The target was the ribosome hibernation promoting factor Hpf from Oleiagrimonas sp., possibly a single domain of it: MQLNVTGHHIEVTESLRDYINSKFERLERHFDKVTSVNVILNVEKHDQKAEATLNLKGNKIFAEAINGDMYASIDALIDKLDRQICKHKEKITDHHRSEGGLKKQEQIEDQI

The starting binder was this nanobody, numbered sequentially rather than by an antibody scheme: EVQLVESGGGLVQAGGSLRLSCVASGIDISDDFVAWYRQPPGNERDWVATIYEDSTYYADSVKGRFTVSRDNAKNTLYLQMNSLEPEDTATYYCWDWDNKIWGQGTLVTVSS

Structure prediction before any mutation:
């Protein structure tokens, strides 16, 4: 996986870069089709914005998050990306397994 | 039976310390991303700290005051909280990212 991190109006410290790298490497272990990630960190006034574009095999996933703390924004970003990746995998799996009326199972409550 | 059980919460005065524990049962957390989150009263759950292998990561608001650690022999995650502030008041949750399992939470109240 190729990971690129760019900062706008923020220094990308070694600690911040290491955190981003570790989270995305672990995300890749859960979903092995990620080829590259471009992360952009931006600070305007009081908003700490983190956004990422993930290149999957033949697809792209985009997410962004804004918080008052950049690590919190990255964490929220990762959670959004993980959910999108999981739903992408579930759609492929459900497509193969929906031949027996299993769609009712997806309506079990999402409370997290 | 798979569960995470937090303990060690309580009432403490500002400037005080607490040590939280999270014991895992039915799963092995030693190779997982495991984390502490907290939910202040009336707010959403915020990331606090993560440990993965030998690396630790912290939210800016707790950096230098909190230390996350893990005892793999006891299958237990710890959070040492020092120099506590009223803003640290929250229910603290243990989270295993790999298995998608939350603990039940332990309440920490920091009085001024």
């Amino acid at each position: 996986m190729q990971l690129n991190v760019t900062g706008h109006h923020i220094e990308v410290t070694e600690s911040l870069r290491d955190y981003i790298n570790s989270k995305f490497e672990r995300l890749e272990r859960h979903f092995d089709k990620v080829t590259s990630v471009n992360v952009i960190l931006n600070v305007e006034k009081h908003d700490q914005k983190a956004e990422a574009t993930l290149n999957l095999k033949g697809n792209k996933i985009f997410a962004e998050a804004i918080n008052g703390d950049m690590y919190a924004s990255i964490d929220a970003l990762i959670d959004k990306l993980d959910r999108q990746i999981c739903k992408h995998k579930e759609k492929i799996t459900d497509h193969h397994r929906s031949e027996g009326g299993l769609k009712k199972q997806e309506q079990i409550e999402d409370q997290i | 039976e798979v569960q995470l059980v937090e303990s060690g919460g309580g009432l403490v005065q500002a400037g005080g310390s607490l040590r939280l524990s999270c014991v895992a049962s039915g799963i092995d957390i030693s190779d997982d991303f495991v984390a502490w989150y907290r939910q202040p009263p009336g707010n959403e759950r915020d990331w606090v700290a993560t440990i993965y292998e030998d690396s630790t990561y912290y939210a800016d608001s707790v950096k230098g005051r909190f230390t996350v650690s893990r005892d793999n022999a006891k299958n237990t995650l710890y959070l040492q909280m020092n120099s506590l502030e009223p803003e640290d008041t929250a229910t603290y949750y243990c989270w295993d990212w790999d298995n998608k399992i939350w603990g039940q939470g332990t309440l920490v109240t920091v009085s001024s």

Every structure and outcome here reflects how a computer model saw the interface, and none was measured in a lab.

The first mutant was D31→Y/W97→Y, and all told, it was predicted to bind more weakly than the starting design, our initial reference. Both binder positions had engaged the target's R26, D31 in CDR1 through a backbone hydrogen bond and W97 in CDR3 through packing. The mutant could not be placed reliably on the target. The smaller ring at 97 may have covered the arginine less well, but we could not separate the substitutions.

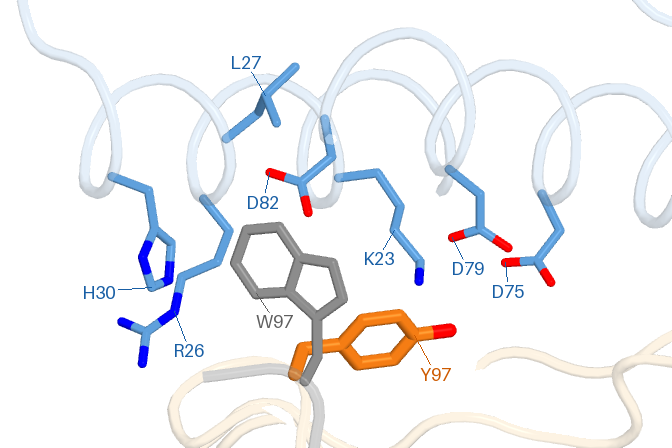
W97→Y overlaid on the earlier pose near target K23, R26 and L27, with the old side chain gray, the new one orange and target residues blue. Throughout, dashed lines are the polar contacts of just the one model drawn; a bond that most other predictions lack is treated as absent in the text.

For predicted binding, Y57→W in CDR2 was harmful. The tyrosine had rested against target D18 and Y19 and hydrogen-bonded to S22. Tryptophan offered more surface but lacked that hydroxyl, and in this background no dependable pose emerged.

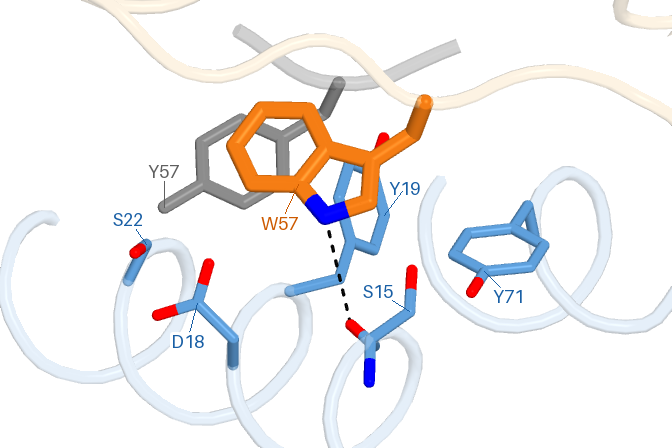
Y57→W beside target S15, D18, Y19, S22 and Y71.

We then evaluated D32→W/D98→N, and the computed call was unfavorable. Each binder aspartate had formed a salt bridge with target R26, and the mutant's position on the target became uncertain. Removing both negative partners of that arginine at once was a plausible cause, as was the added bulk at 32.

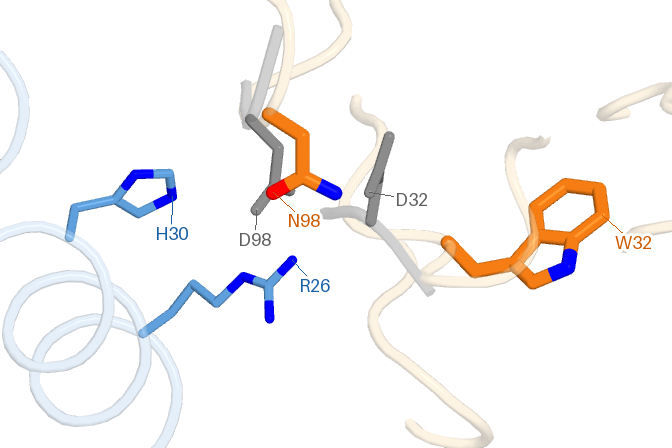
D32→W/D98→N overlaid on the earlier pose near target R26 and H30.

With D31→N/Y52→L, the model suggested, binding would probably be compromised. Y52 in CDR2 had only grazed target R26 and R29, and D31's hydrogen bond involved backbone, so neither side chain looked essential. Yet no convincing complex formed, and the contacts did not explain why.

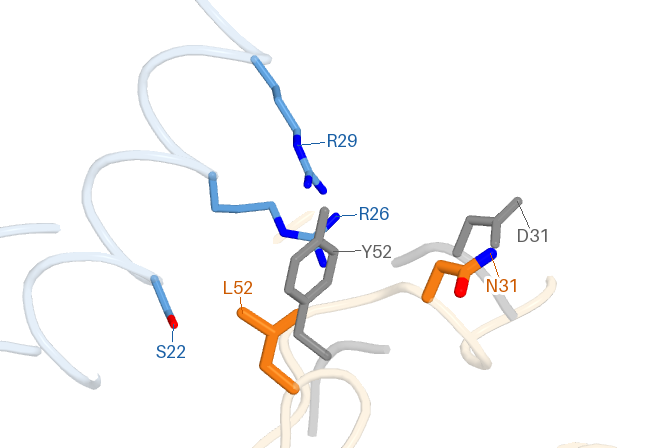
D31→N/Y52→L near target S22, R26 and R29.

When E53→K/S55→K was applied, predicted binding went up. Neither CDR2 position had held a steady contact. Now the binder's K55 lay against target D18 and formed a salt bridge with it, and Y57 gained a hydrogen bond to the same aspartate, while K53 still had no regular partner. Positive charge seemed to suit this acidic spot on the helix, and the double mutant became the reference.

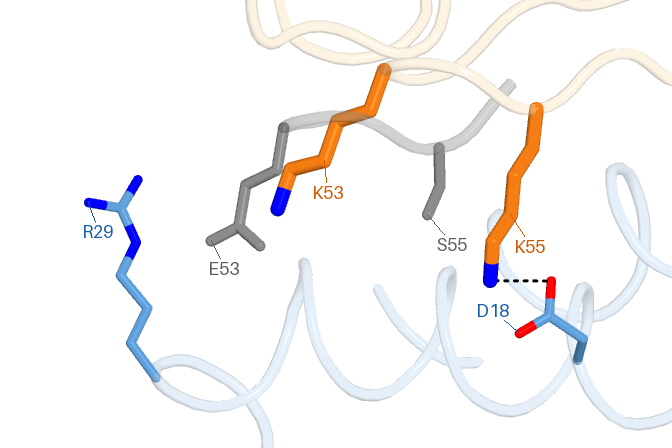
E53→K/S55→K with target D18 and R29.

All told, the Y57→R/D98→T mutant was expected to bind far more weakly than that reference. Y57 had been hydrogen-bonding to target D18 and packing against Y19 and Y71, while D98 paired with R26. The model found no trustworthy pose for the mutant, perhaps because it gave up an aromatic ring and a salt bridge together.

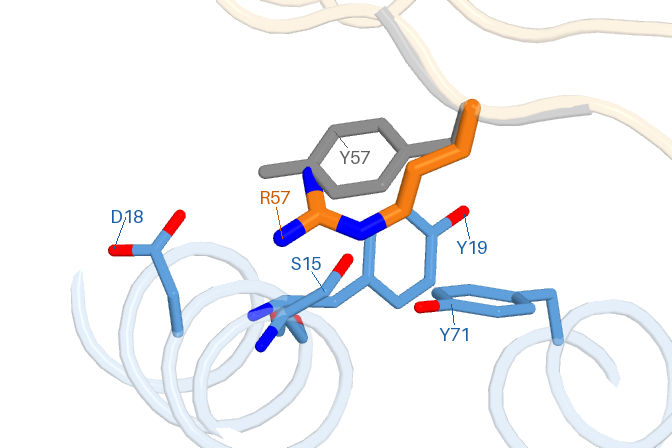
Y57→R overlaid on the earlier pose near target D18, Y19 and Y71.

For modelled binding, D32→G/Y57→W was beneficial, and we carried both forward. Glycine surrendered the salt bridge to target R26 and hardly reached it. W57, however, spread across target D18, Y19, S22 and Y71 and hydrogen-bonded to the backbone of S15, as suits a broad ring with an NH donor. Remember that the same tryptophan had fared worse in the starting design. Its value apparently depended on its company, whether the new lysines, the glycine or both.

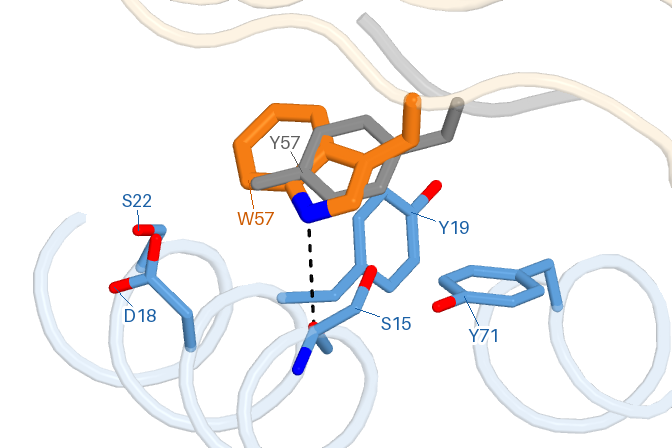
Y57→W among target S15, D18, Y19, S22 and Y71.

Next we evaluated K55→S/W57→Y, which restored two starting residues, and the predicted effect was unfavorable. Serine only brushed target D18, where lysine had made a salt bridge. Tyrosine hydrogen-bonded to D18 and kept Y19 and Y71, but lost the S15 bond and the packing against D18 and S22. Either loss could have mattered.

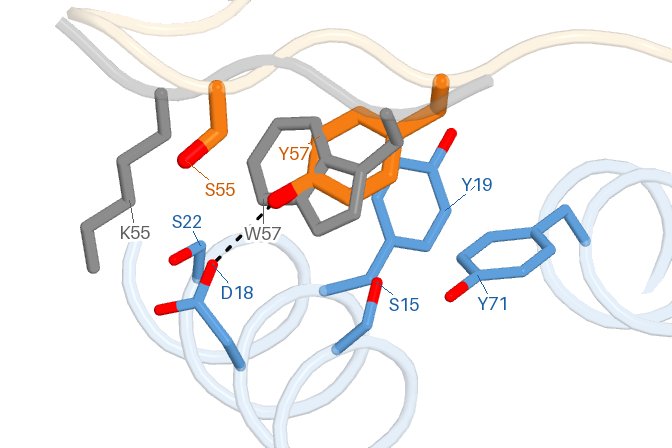
K55→S/W57→Y near target S15, D18, Y19, S22 and Y71.

With Y52→H, binding would probably be compromised, according to the prediction. In the reference, Y52 by now packed against target S22 and R26, whereas the smaller histidine scarcely reached S22. Elsewhere, binder W57 lost its packing on D18, W97 lost K23 and L27, and K53 came near the like-charged target R29. I would infer that the tyrosine helped seat the whole binder.

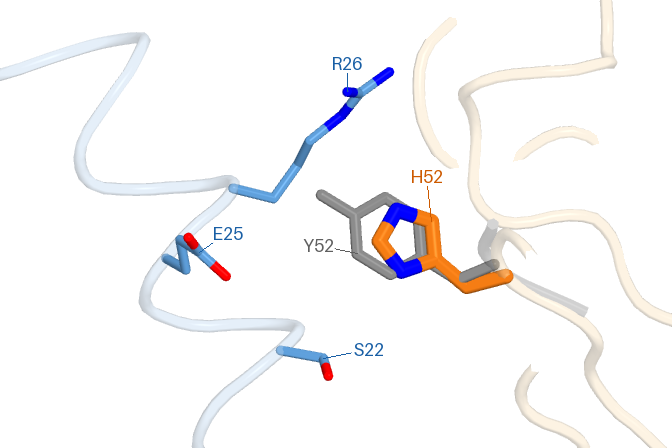
Y52→H beside target S22, E25 and R26.

When T50→I was applied, predicted binding went up sharply, and this mutant became the reference. Both threonine and isoleucine at this CDR2 position packed against target Y19, and the binder's framework W47 gained a hydrogen bond to target D69. Replacing a hydroxyl with a larger, wholly nonpolar branch probably gave the aromatic ring a better partner, although the contacts alone hardly accounted for so large a gain.

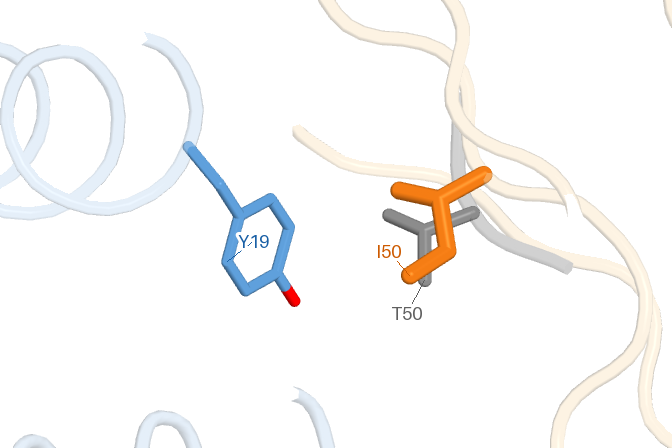
T50→I beside target Y19.

All told, the G32→R/K53→P mutant was predicted to bind much more weakly. R32 placed a positive charge close to target R26. Proline removed the salt bridge that K53 made with target E25 in this reference, and may also have strained the loop. Binder Y52 lost its hydrogen bond to E25, and W97 its packing on K23. Regained contacts, from binder Y37 to target D75 and from K55 to D18, evidently did not compensate.

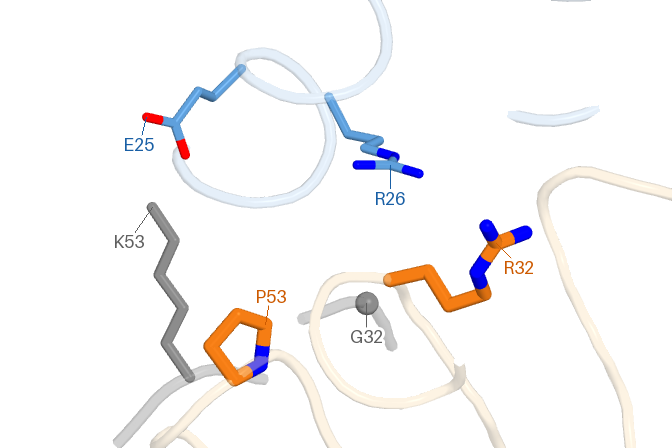
G32→R/K53→P near target E25 and R26.

For computed binding, F33→R/Y52→F was very harmful. F33 in CDR1 had lain across target Y19, S22, K23 and R26, and Y52 had hydrogen-bonded to E25 besides packing on S22 and R26. No reliable pose remained. An arginine would probably be unwelcome beside K23 and R26, and phenylalanine lacked the hydroxyl for E25, so both substitutions were suspects.

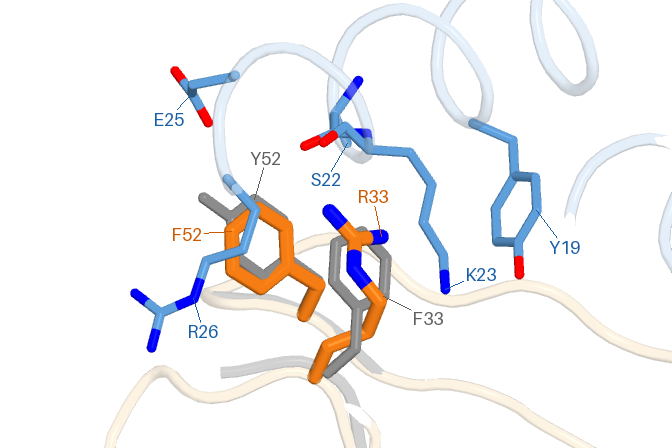
F33→R/Y52→F overlaid on the earlier pose near target Y19, S22, K23, E25 and R26.

We evaluated K53→L/W57→Y, and the model's call was strongly unfavorable. Leucine could not replace the binder's salt bridge to target E25, and tyrosine offered a smaller ring to the patch from S15 to S22 and to Y71. The binder no longer settled into a credible position.

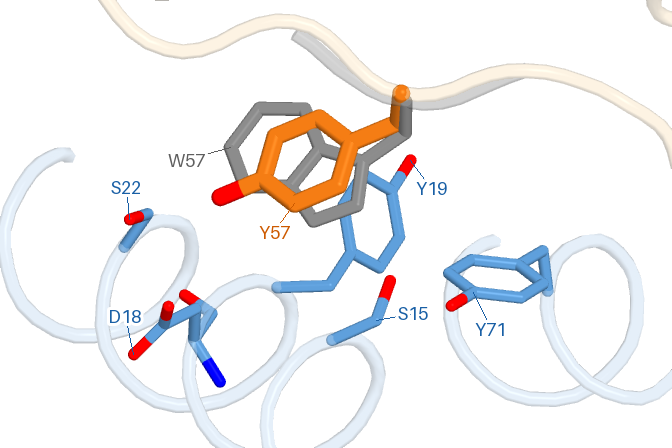
W57→Y overlaid on the earlier pose near target S15, D18, Y19, S22 and Y71.

With D31→N/F33→A, modelled binding would probably be badly compromised. D31 had made its backbone hydrogen bond to target R26, and F33 had covered the helix from Y19 to R26. The mutant's pose was unresolved. Cutting that ring down to a methyl group likely left a gap, but D31→N had also appeared in an earlier weaker mutant, so I would not blame alanine alone.

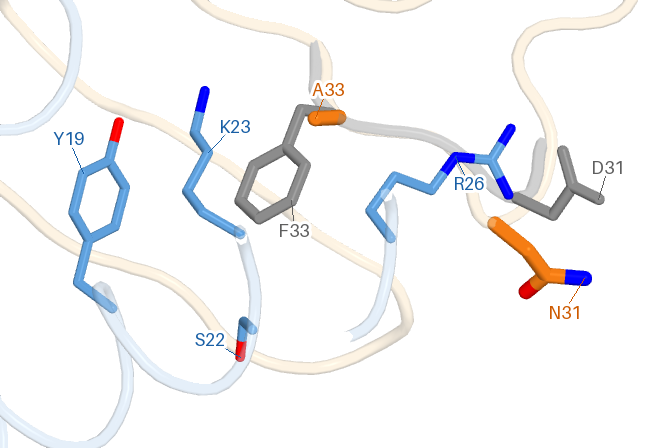
D31→N/F33→A overlaid on the earlier pose near target Y19, S22, K23 and R26.

When W57→Y was applied by itself, predicted binding went down steeply. The tryptophan had hydrogen-bonded to the target's S15 backbone and packed against S15, D18, Y19, S22 and Y71, and with tyrosine the model could not place the binder with confidence. This isolated position 57: the reference apparently depended on the larger ring, and its loss could have sufficed to explain the K53→L/W57→Y result.

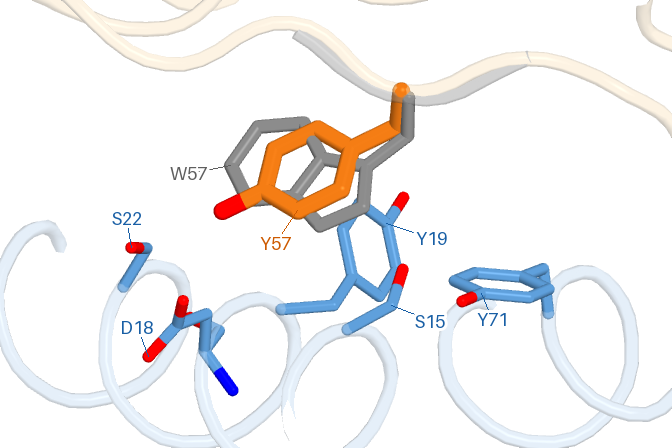
W57→Y alone, overlaid on the earlier pose near target S15, D18, Y19, S22 and Y71.

All told, the Y52→W/K55→R mutant was expected to bind far more weakly, and it had no well-defined pose. Binder K55 only skimmed target D18 and S22 in this reference, and arginine kept its charge. That made position 52 the likelier, though unproven, cause: tryptophan may not have reproduced tyrosine's fit against target S22 and R26 or its bond to E25.

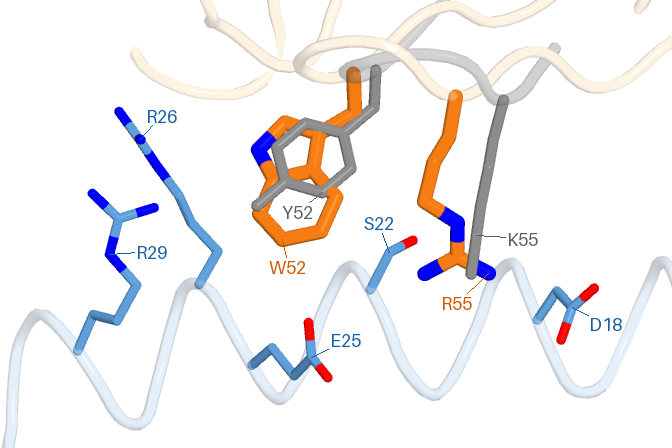
Y52→W/K55→R near target D18, S22, E25, R26 and R29.

For predicted binding, Y52→K/N99→W was very harmful, again leaving the complex uncertain. N99 in CDR3 had no lasting target contact, so the contacts said little about a tryptophan there. Lysine at 52 removed the ring that packed on target S22 and R26 and may have brought positive charge too near that arginine.

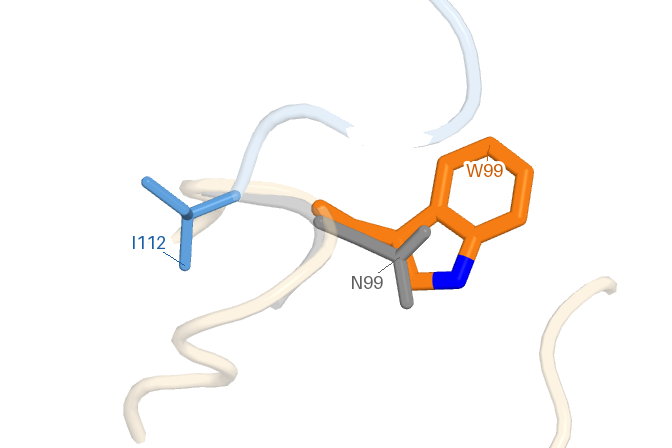
N99→W overlaid on the earlier pose, with target I112.

The best design overall was therefore the reference established by T50→I, carrying D32→G/T50→I/E53→K/S55→K/Y57→W. It had a confidently modelled interface and was predicted to bind far better than the start: EVQLVESGGGLVQAGGSLRLSCVASGIDISDGFVAWYRQPPGNERDWVAIIYKDKTWYADSVKGRFTVSRDNAKNTLYLQMNSLEPEDTATYYCWDWDNKIWGQGTLVTVSS

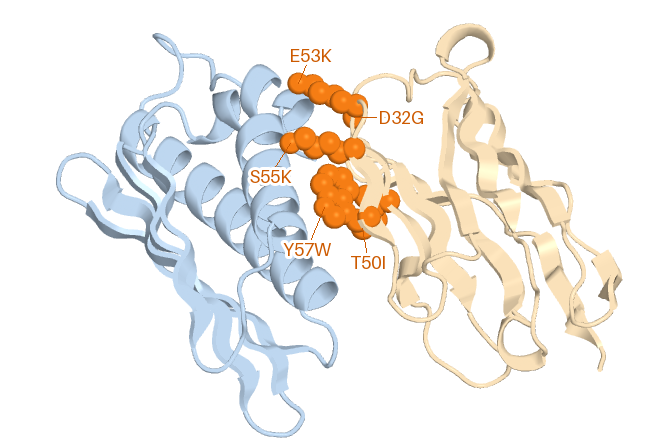
The whole final complex, with the target pale blue, the binder pale orange and the side chains that differ from the start as orange spheres.

So what did this target want? The predictions favored aromatic and nonpolar side chains laid along the target helix from S15 to L27. Binder F33 covered Y19, S22, K23 and R26, and W97 packed on K23, R26, L27 and I78 while hydrogen-bonding to D79. Framework W47 met D69 and Y71. The clearest evidence, from single substitutions, favored isoleucine over threonine at 50 against Y19, tyrosine over histidine at 52, and tryptophan over tyrosine at 57, though that last preference appeared only after the surrounding loops had changed.

Around that core, the predictions favored complementary charges: binder D98 with target R26, K53 with E25, and K100 with D79. D31 kept its backbone hydrogen bond to R26. Lysine at 55 belonged to an improved pair, but its bridge to D18 came and went, and position 32 could give up its salt bridge for a glycine.

The predictions disfavored shrinking the rings at 33 and 97, removing the acid at 31 or 98, and putting bulk or positive charge beside target R26, although those lessons came from paired substitutions. Finally, every mutant that replaced binder Y52 fared worse, even with another aromatic residue, so the predictions favored keeping that tyrosine.